Biochemist: The target is a BrnT family toxin from Thiotrichales: MKFEWDEAKSLLNLEKHKVSFELAEYLFNDSMLVAIDNRVDYGEMRYIAYSMYDGSLFNIVYTKRSGNIRIISMRKANEREKTKYQAAIKRY

The starting design is a 66-residue minibinder: SAEERYRARAAPLARAVRELFGDPSEDLELLASRRSADGRMVRFWYRSRGEVVQVILPYELLLPPQ

Predicted structure:
Amino acid sequence: MKFEWDEAKSLLNLEKHKVSFELAEYLFNDSMLVAIDNRVDYGEMRYIAYSMYDGSLFNIVYTKRSGNIRIISMRKANEREKTKYQAAIKRY
Amino acid sequence: SAEERYRARAAPLARAVRELFGDPSEDLELLASRRSADGRMVRFWYRSRGEVVQVILPYELLLPPQ
């Protein structure tokens, strides 16, 4: 699995959200929940995901290009999102 | 079938995932599912309010509780 991104967007994301896109290799794990973003036609399929890492929940936006995962944005999820995520993965 | 084992357990999780993303979670109609080639994930297609939406869930979460 290979990750790619626009370096300028990575720097803006780090400034805005305090999260480096370099975390991608840790966030793509078996805790990941994914939905397809259908709100806007981007000309390609966009994925929105939540994944747990190091006790924190993260939100990741990405697309797929030629077998690579292209990171668009990445941020720590807030406590409400984390509570909903934890409730979602709780078994019935 | 293998696919039927996912379907019943997937619906509550799919609703919760929709809520997590801030999307409508009521009245999801399952249309199809497909397990990934590496077996770790399952992609689900649902009809929701006249649209087709997709969620991708870890296969392990769809197994029966131990």

Where do they meet?

Structural biologist: The binder's first helix lies against target residues including L33, Y50 and A88. Its third strand pairs with the target's backbone at V34 and I36, and the following loop reaches target I89 and R91. These structures and all the binding effects, however believable, are computed rather than measured.

Biochemist: The first round is L61->W, at a binder loop leucine resting on target I89. What's that likely to do to binding?

Structural biologist: It's predicted to diminish it greatly. No reliable bound arrangement emerges, perhaps because tryptophan is too bulky there.

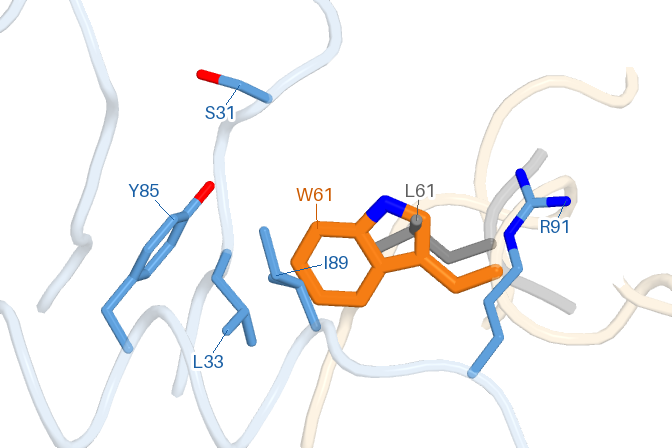
L61->W, with the old side chain gray, the new one orange, and target residues including L33, Y85 and I89 blue. In every panel, a dashed line is a polar contact in that particular model; some don't hold up in repeat predictions, and the text doesn't count them.

Biochemist: Next door, binder L62 has no steady target contact. Would L62->D be a step backward?

Structural biologist: Yes, predicted binding worsens sharply. The binder's placement becomes uncertain, and the contacts don't explain why.

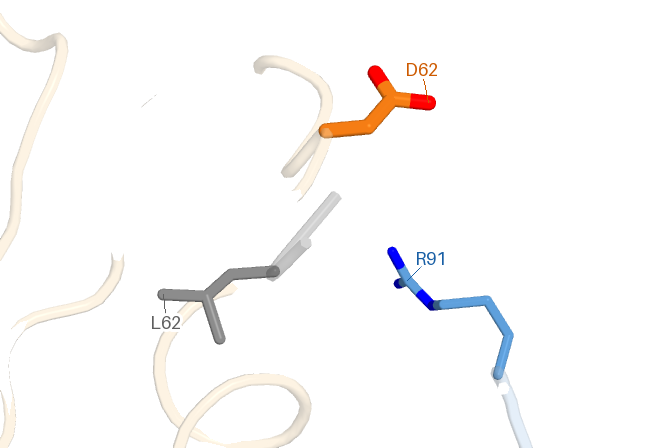
L62->D, laid onto the earlier design's pose, near target R91.

Biochemist: In the binder's helix, L13 touches target A88 and E19 grazes target K84; its second-strand R43 sits near target K64. Does L13->Y with E19->R and R43->Q at least equal the start?

Structural biologist: Yes, it's predicted to match it. The tyrosine meets target R91 and Y92, hydrogen-bonding to the latter's backbone, while the other two barely reach the target. Only improvements carry forward, so the start remains the working design.

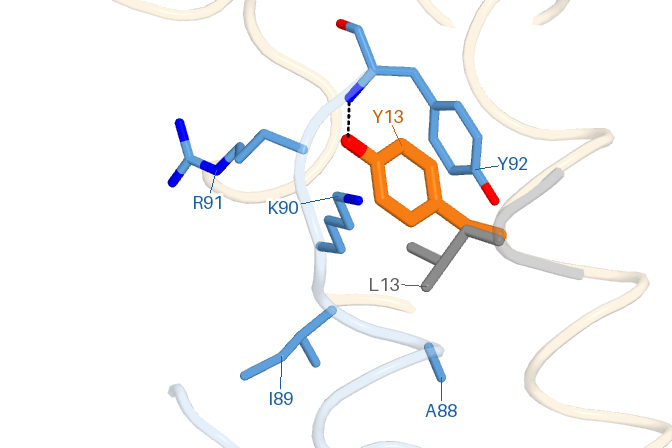
L13->Y beside target A88, R91 and Y92.

Biochemist: Would L13->F alone, at that contact with target A88, leave binding any different?

Structural biologist: Yes, far weaker in the prediction, with no dependable complex. Size alone can't explain it, since tyrosine is tolerated; its hydroxyl or its accompanying replacements may matter.

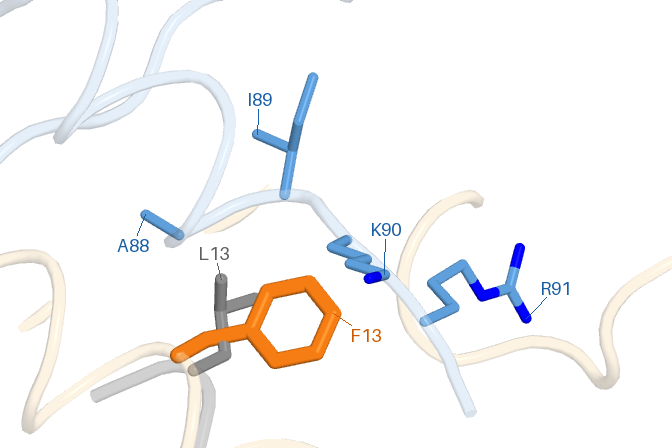
L13->F near target A88, I89 and R91.

Biochemist: Back at the leucine on target I89, what's L61->F likely to do?

Structural biologist: It's expected to weaken binding severely, leaving no convincing fit. Both aromatic replacements fare poorly, suggesting this spot suits a smaller, aliphatic side chain.

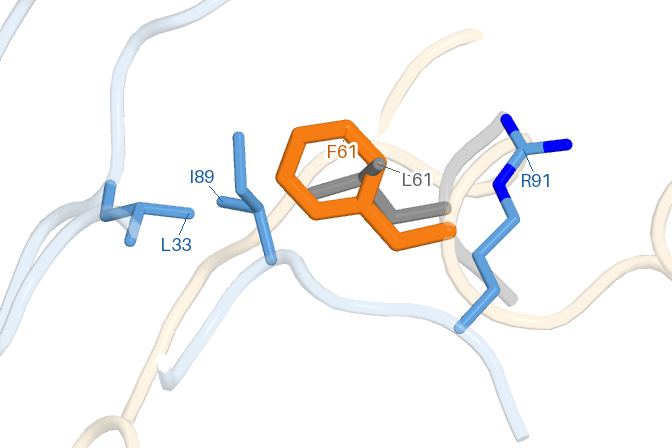
L61->F among target L33, I89 and R91.

Biochemist: Binder A16 touches target A88, F21 covers target V34, A35, I48 and Y50, and Q54 pairs with target I36. Would A16->V, F21->Y and Q54->M together be a step backward?

Structural biologist: Yes, modelled binding worsens greatly, and the placement is unresolved. Enlarging two helix residues may crowd the interface, but no single replacement can be blamed.

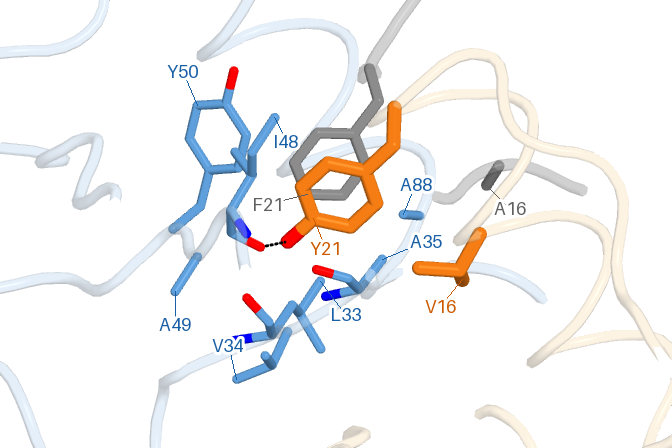
F21->Y and A16->V near target V34, I48, Y50 and A88.

Biochemist: Next come P12->R, D23->L and E60->R. The helix proline touches target Y92, and the loop aspartate has no steady partner. The loop glutamate sits near target D30, its backbone bonded to target R91. Is this variant at least as good as the working design?

Structural biologist: Yes, it's predicted to surpass it, and becomes the working design. Binder R12 hydrogen-bonds to the target's backbone at A88 and K90, L23 meets target R39, and R60 forms a salt bridge with target D30, though it also lies near the positive R91. Turning repulsion at D30 into attraction plausibly helps, but the three share the credit.

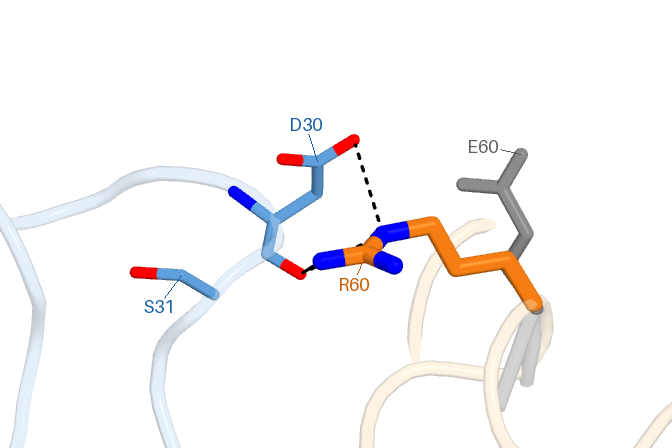
E60->R beside target D30 and S31.

Biochemist: The binder's loop residue L63 hydrogen-bonds through its backbone to target R91. Would the L63->A variant bind any differently?

Structural biologist: Yes, it's expected to bind more weakly. That bond survives, but packing shifts elsewhere, with binder L13 leaving target A88 and binder V17 leaving target L33. The leucine may help seat the binder.

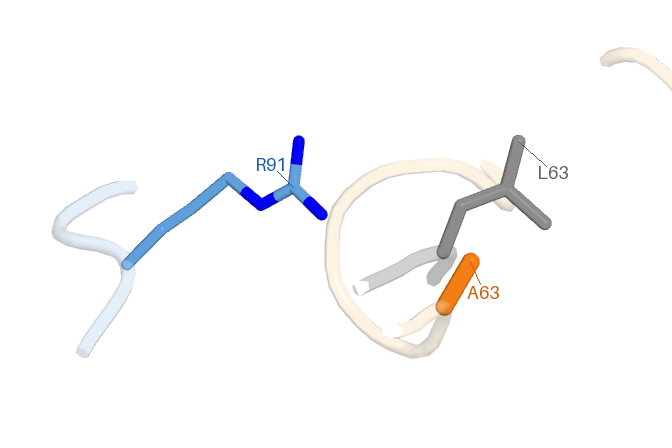
L63->A next to target R91.

Biochemist: Binder L20 lies against target Y50, E81, K84 and Y85; R43 is near target K64; and I56 touches target V34, I36 and Y47. What are L20->E, R43->K and I56->W likely to do to binding?

Structural biologist: They're predicted to diminish it greatly, with no trustworthy arrangement left. Glutamate could repel target E81, or tryptophan could crowd the paired strands.

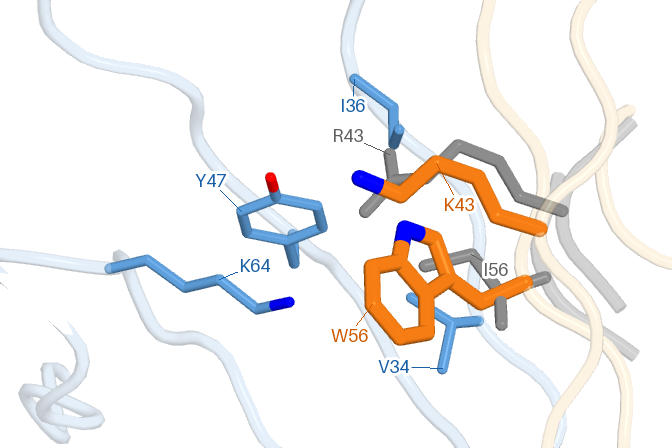
I56->W and R43->K with target V34, I36, Y47 and K64.

Biochemist: Would R43->G, L63->I and Q66->M be a step backward? The arginine neighbors target K64, the leucine's backbone bonds to target R91, and the terminal glutamine brushes that same residue.

Structural biologist: Yes, predicted binding worsens. Binder positions 63 and 64 lose their backbone bonds to target R91, and neither glycine nor methionine makes steady contact. The tail may shift, or glycine may loosen the binder's sheet.

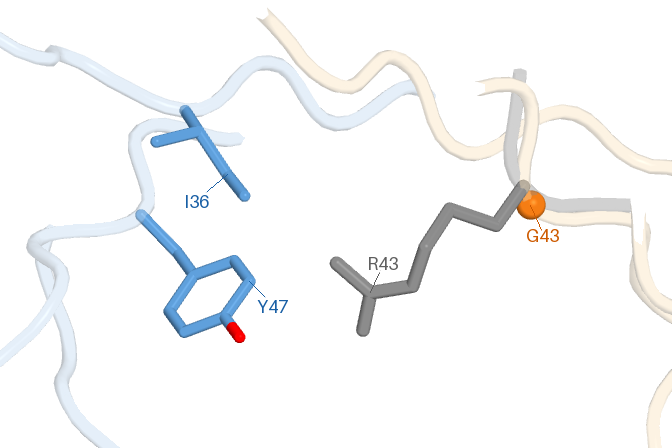
R43->G near target I36 and Y47.

Biochemist: P65, in the binder's tail, rests on target R91 and Y92. I need something as good as the working design. Does P65->Q clear that bar?

Structural biologist: Yes, it's a predicted match, so proline stays. Glutamine touches only R91, suggesting the Y92 contact is dispensable.

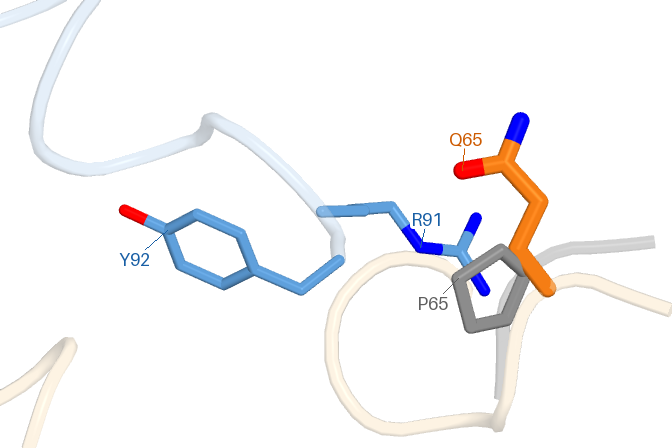
P65->Q beside target R91 and Y92.

Biochemist: Would L23->T, at the loop leucine touching target R39, change binding?

Structural biologist: No, modelled binding is essentially no different. Threonine has no steady partner, so the leucine's contact probably contributes little.

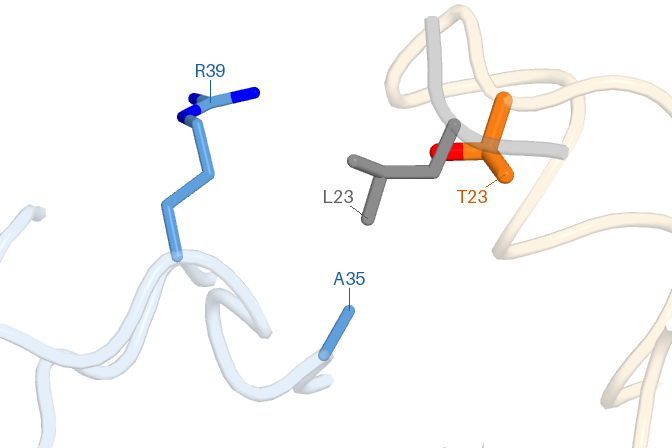
L23->T near target A35 and R39.

Biochemist: Binder R12 bonds to the target's backbone, L23 touches target R39, and R43 neighbors target K64. What's the likely effect of R12->A, L23->D and R43->A?

Structural biologist: Predicted binding is weaker. None of the new residues holds a contact. Since position 23 tolerates losing its partner, I suspect R12's missing hydrogen bonds, though this round doesn't isolate them.

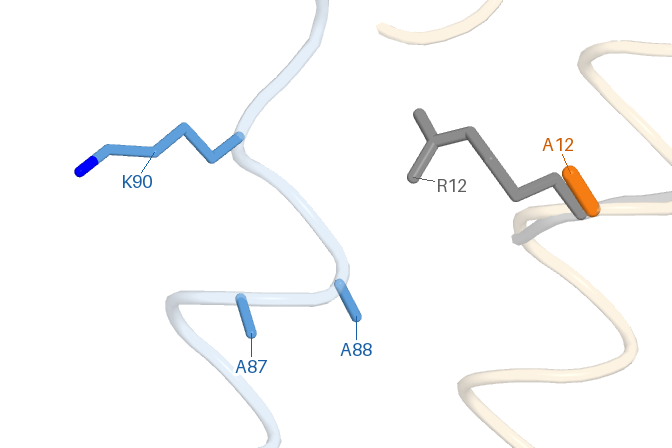
R12->A near target A87, A88 and K90.

Biochemist: Would R43->Q alone, replacing that arginine near target K64, be a step backward?

Structural biologist: No, the prediction is more like standing still. Glutamine just grazes target I36, and the nearby like charges apparently cost little.

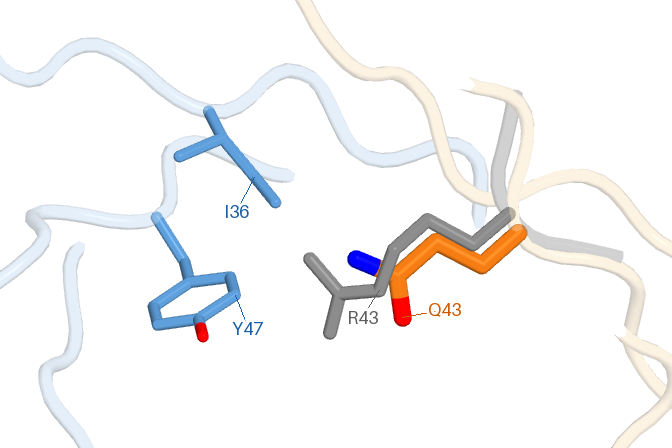
R43->Q near target I36 and Y47.

Biochemist: Take V17->I, L23->F and R43->K, where the old residues sit by target L33, R39 and K64 respectively. Does that measure up to the working design?

Structural biologist: No, it's predicted to fall short. Isoleucine keeps target L33, phenylalanine meets target A35, and lysine skims target I36. Binder L13 and P58 lose some packing, so the added bulk may shift the fit.

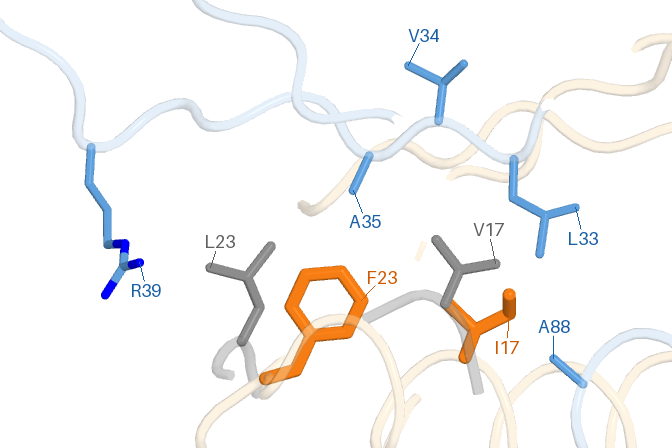
V17->I and L23->F with target L33, A35 and R39.

Biochemist: Binder I56 covers target V34, I36 and Y47; R60 bridges to target D30; and P65 touches target R91 and Y92. With I56->E, R60->K and P65->A, would it bind differently?

Structural biologist: Yes, more weakly, as modelled. Glutamate preserves the strand pairing but touches only V34, lysine meets D30 without the salt bridge, and alanine keeps only R91. Lost hydrophobic packing and lost charge pairing could both contribute.

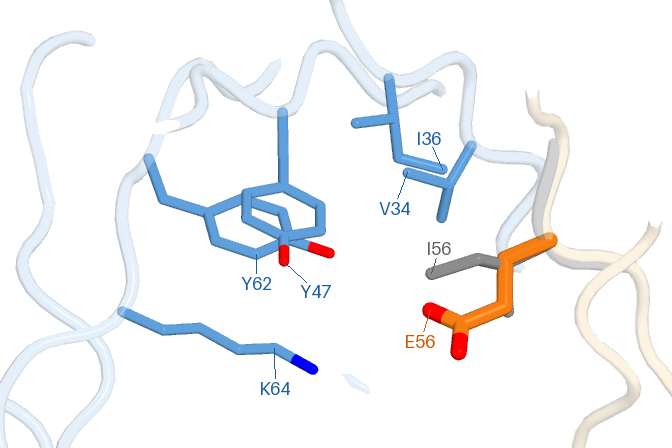
I56->E beside target V34, I36 and Y47.

Biochemist: What's L20->Q likely to do to binding, at the helix leucine against target Y50, E81, K84 and Y85?

Structural biologist: It's expected to enhance it, so it joins the working design. Glutamine still contacts Y50 and K84 and adds a hydrogen bond to E81's backbone, while binder R18 gains one to the backbone of target I36. A neutral amide may suit this partly polar patch because it can donate a hydrogen bond, which charged glutamate cannot.

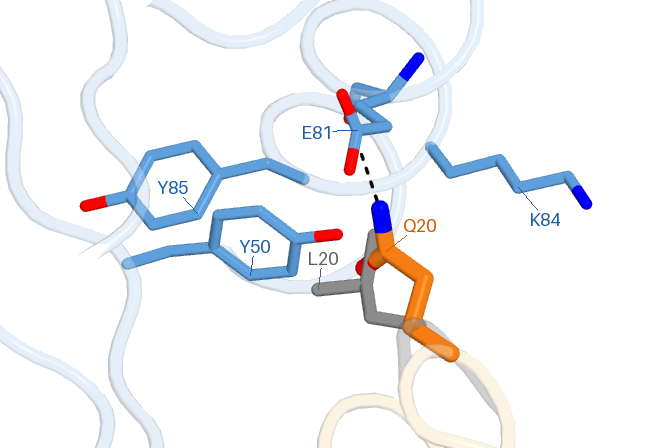
L20->Q among target Y50, E81, K84 and Y85.

Biochemist: Its binder neighbor F21 now lies on target I48, A49 and Y50. Would F21->A be a step backward?

Structural biologist: No, a predicted step forward, and it's kept. Alanine retains I48, binder V17 gains target V34, and binder Q20 adds packing against target E81 and a backbone hydrogen bond to target Y50. Removing the ring may let the helix settle closer.

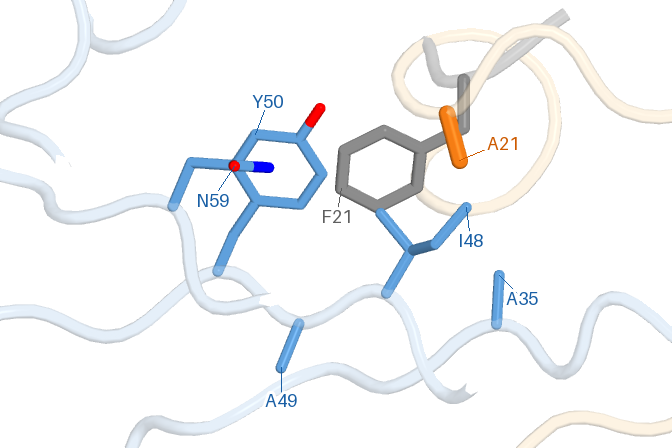
F21->A beside target I48, A49 and Y50.

Biochemist: M41, on the binder's second strand, only brushes target M32. Does M41->V keep up with the working design?

Structural biologist: Yes, it's computed to be about level, so methionine stays. Valine makes no steady contact, and contacts around target R91 reshuffle. The position seems peripheral.

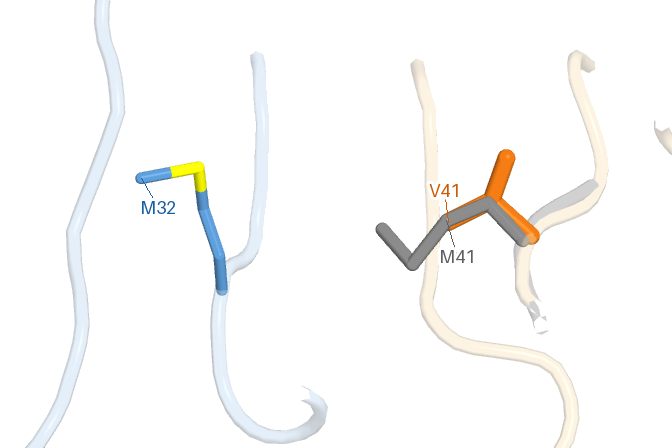
M41->V near target M32.

Biochemist: Which design comes out best overall?

Structural biologist: The one carrying P12->R, L20->Q, F21->A, D23->L and E60->R, predicted to bind far better than the start, with a confidently modelled interface: SAEERYRARAARLARAVREQAGLPSEDLELLASRRSADGRMVRFWYRSRGEVVQVILPYRLLLPPQ

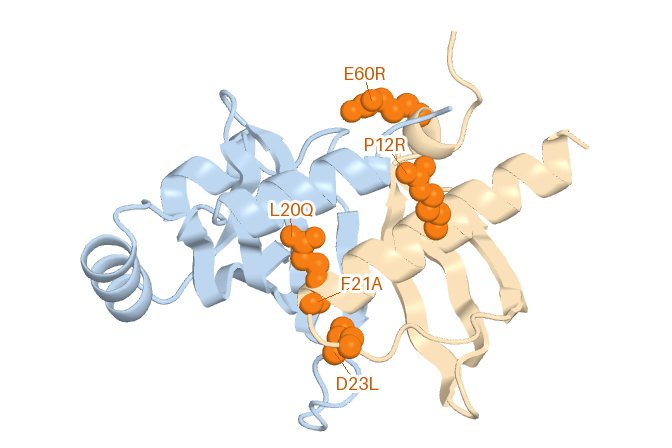
The whole final complex, with the target pale blue, the binder pale orange, and side chains that differ from the start as orange spheres.

Biochemist: So what does this target want from a binder?

Structural biologist: The predictions favor a strand whose Q54 and I56 pair with target I36 and V34, with a branched hydrophobic side chain at 56. In the binder's helix, they favor L13 and V17 for hydrophobic packing, a neutral hydrogen-bond donor at 20 and a small residue at 21. Arginines at binder 12 and 60, reaching the target's backbone and D30, are favored too, though neither is tested alone.

They also favor keeping the binder's leucines at 61 to 63, and avoiding aromatics at 61, aspartate at 62, alanine at 63 and phenylalanine at 13. Binder positions 23, 41, 43 and 65 look more forgiving, each accepting a single replacement with little predicted change.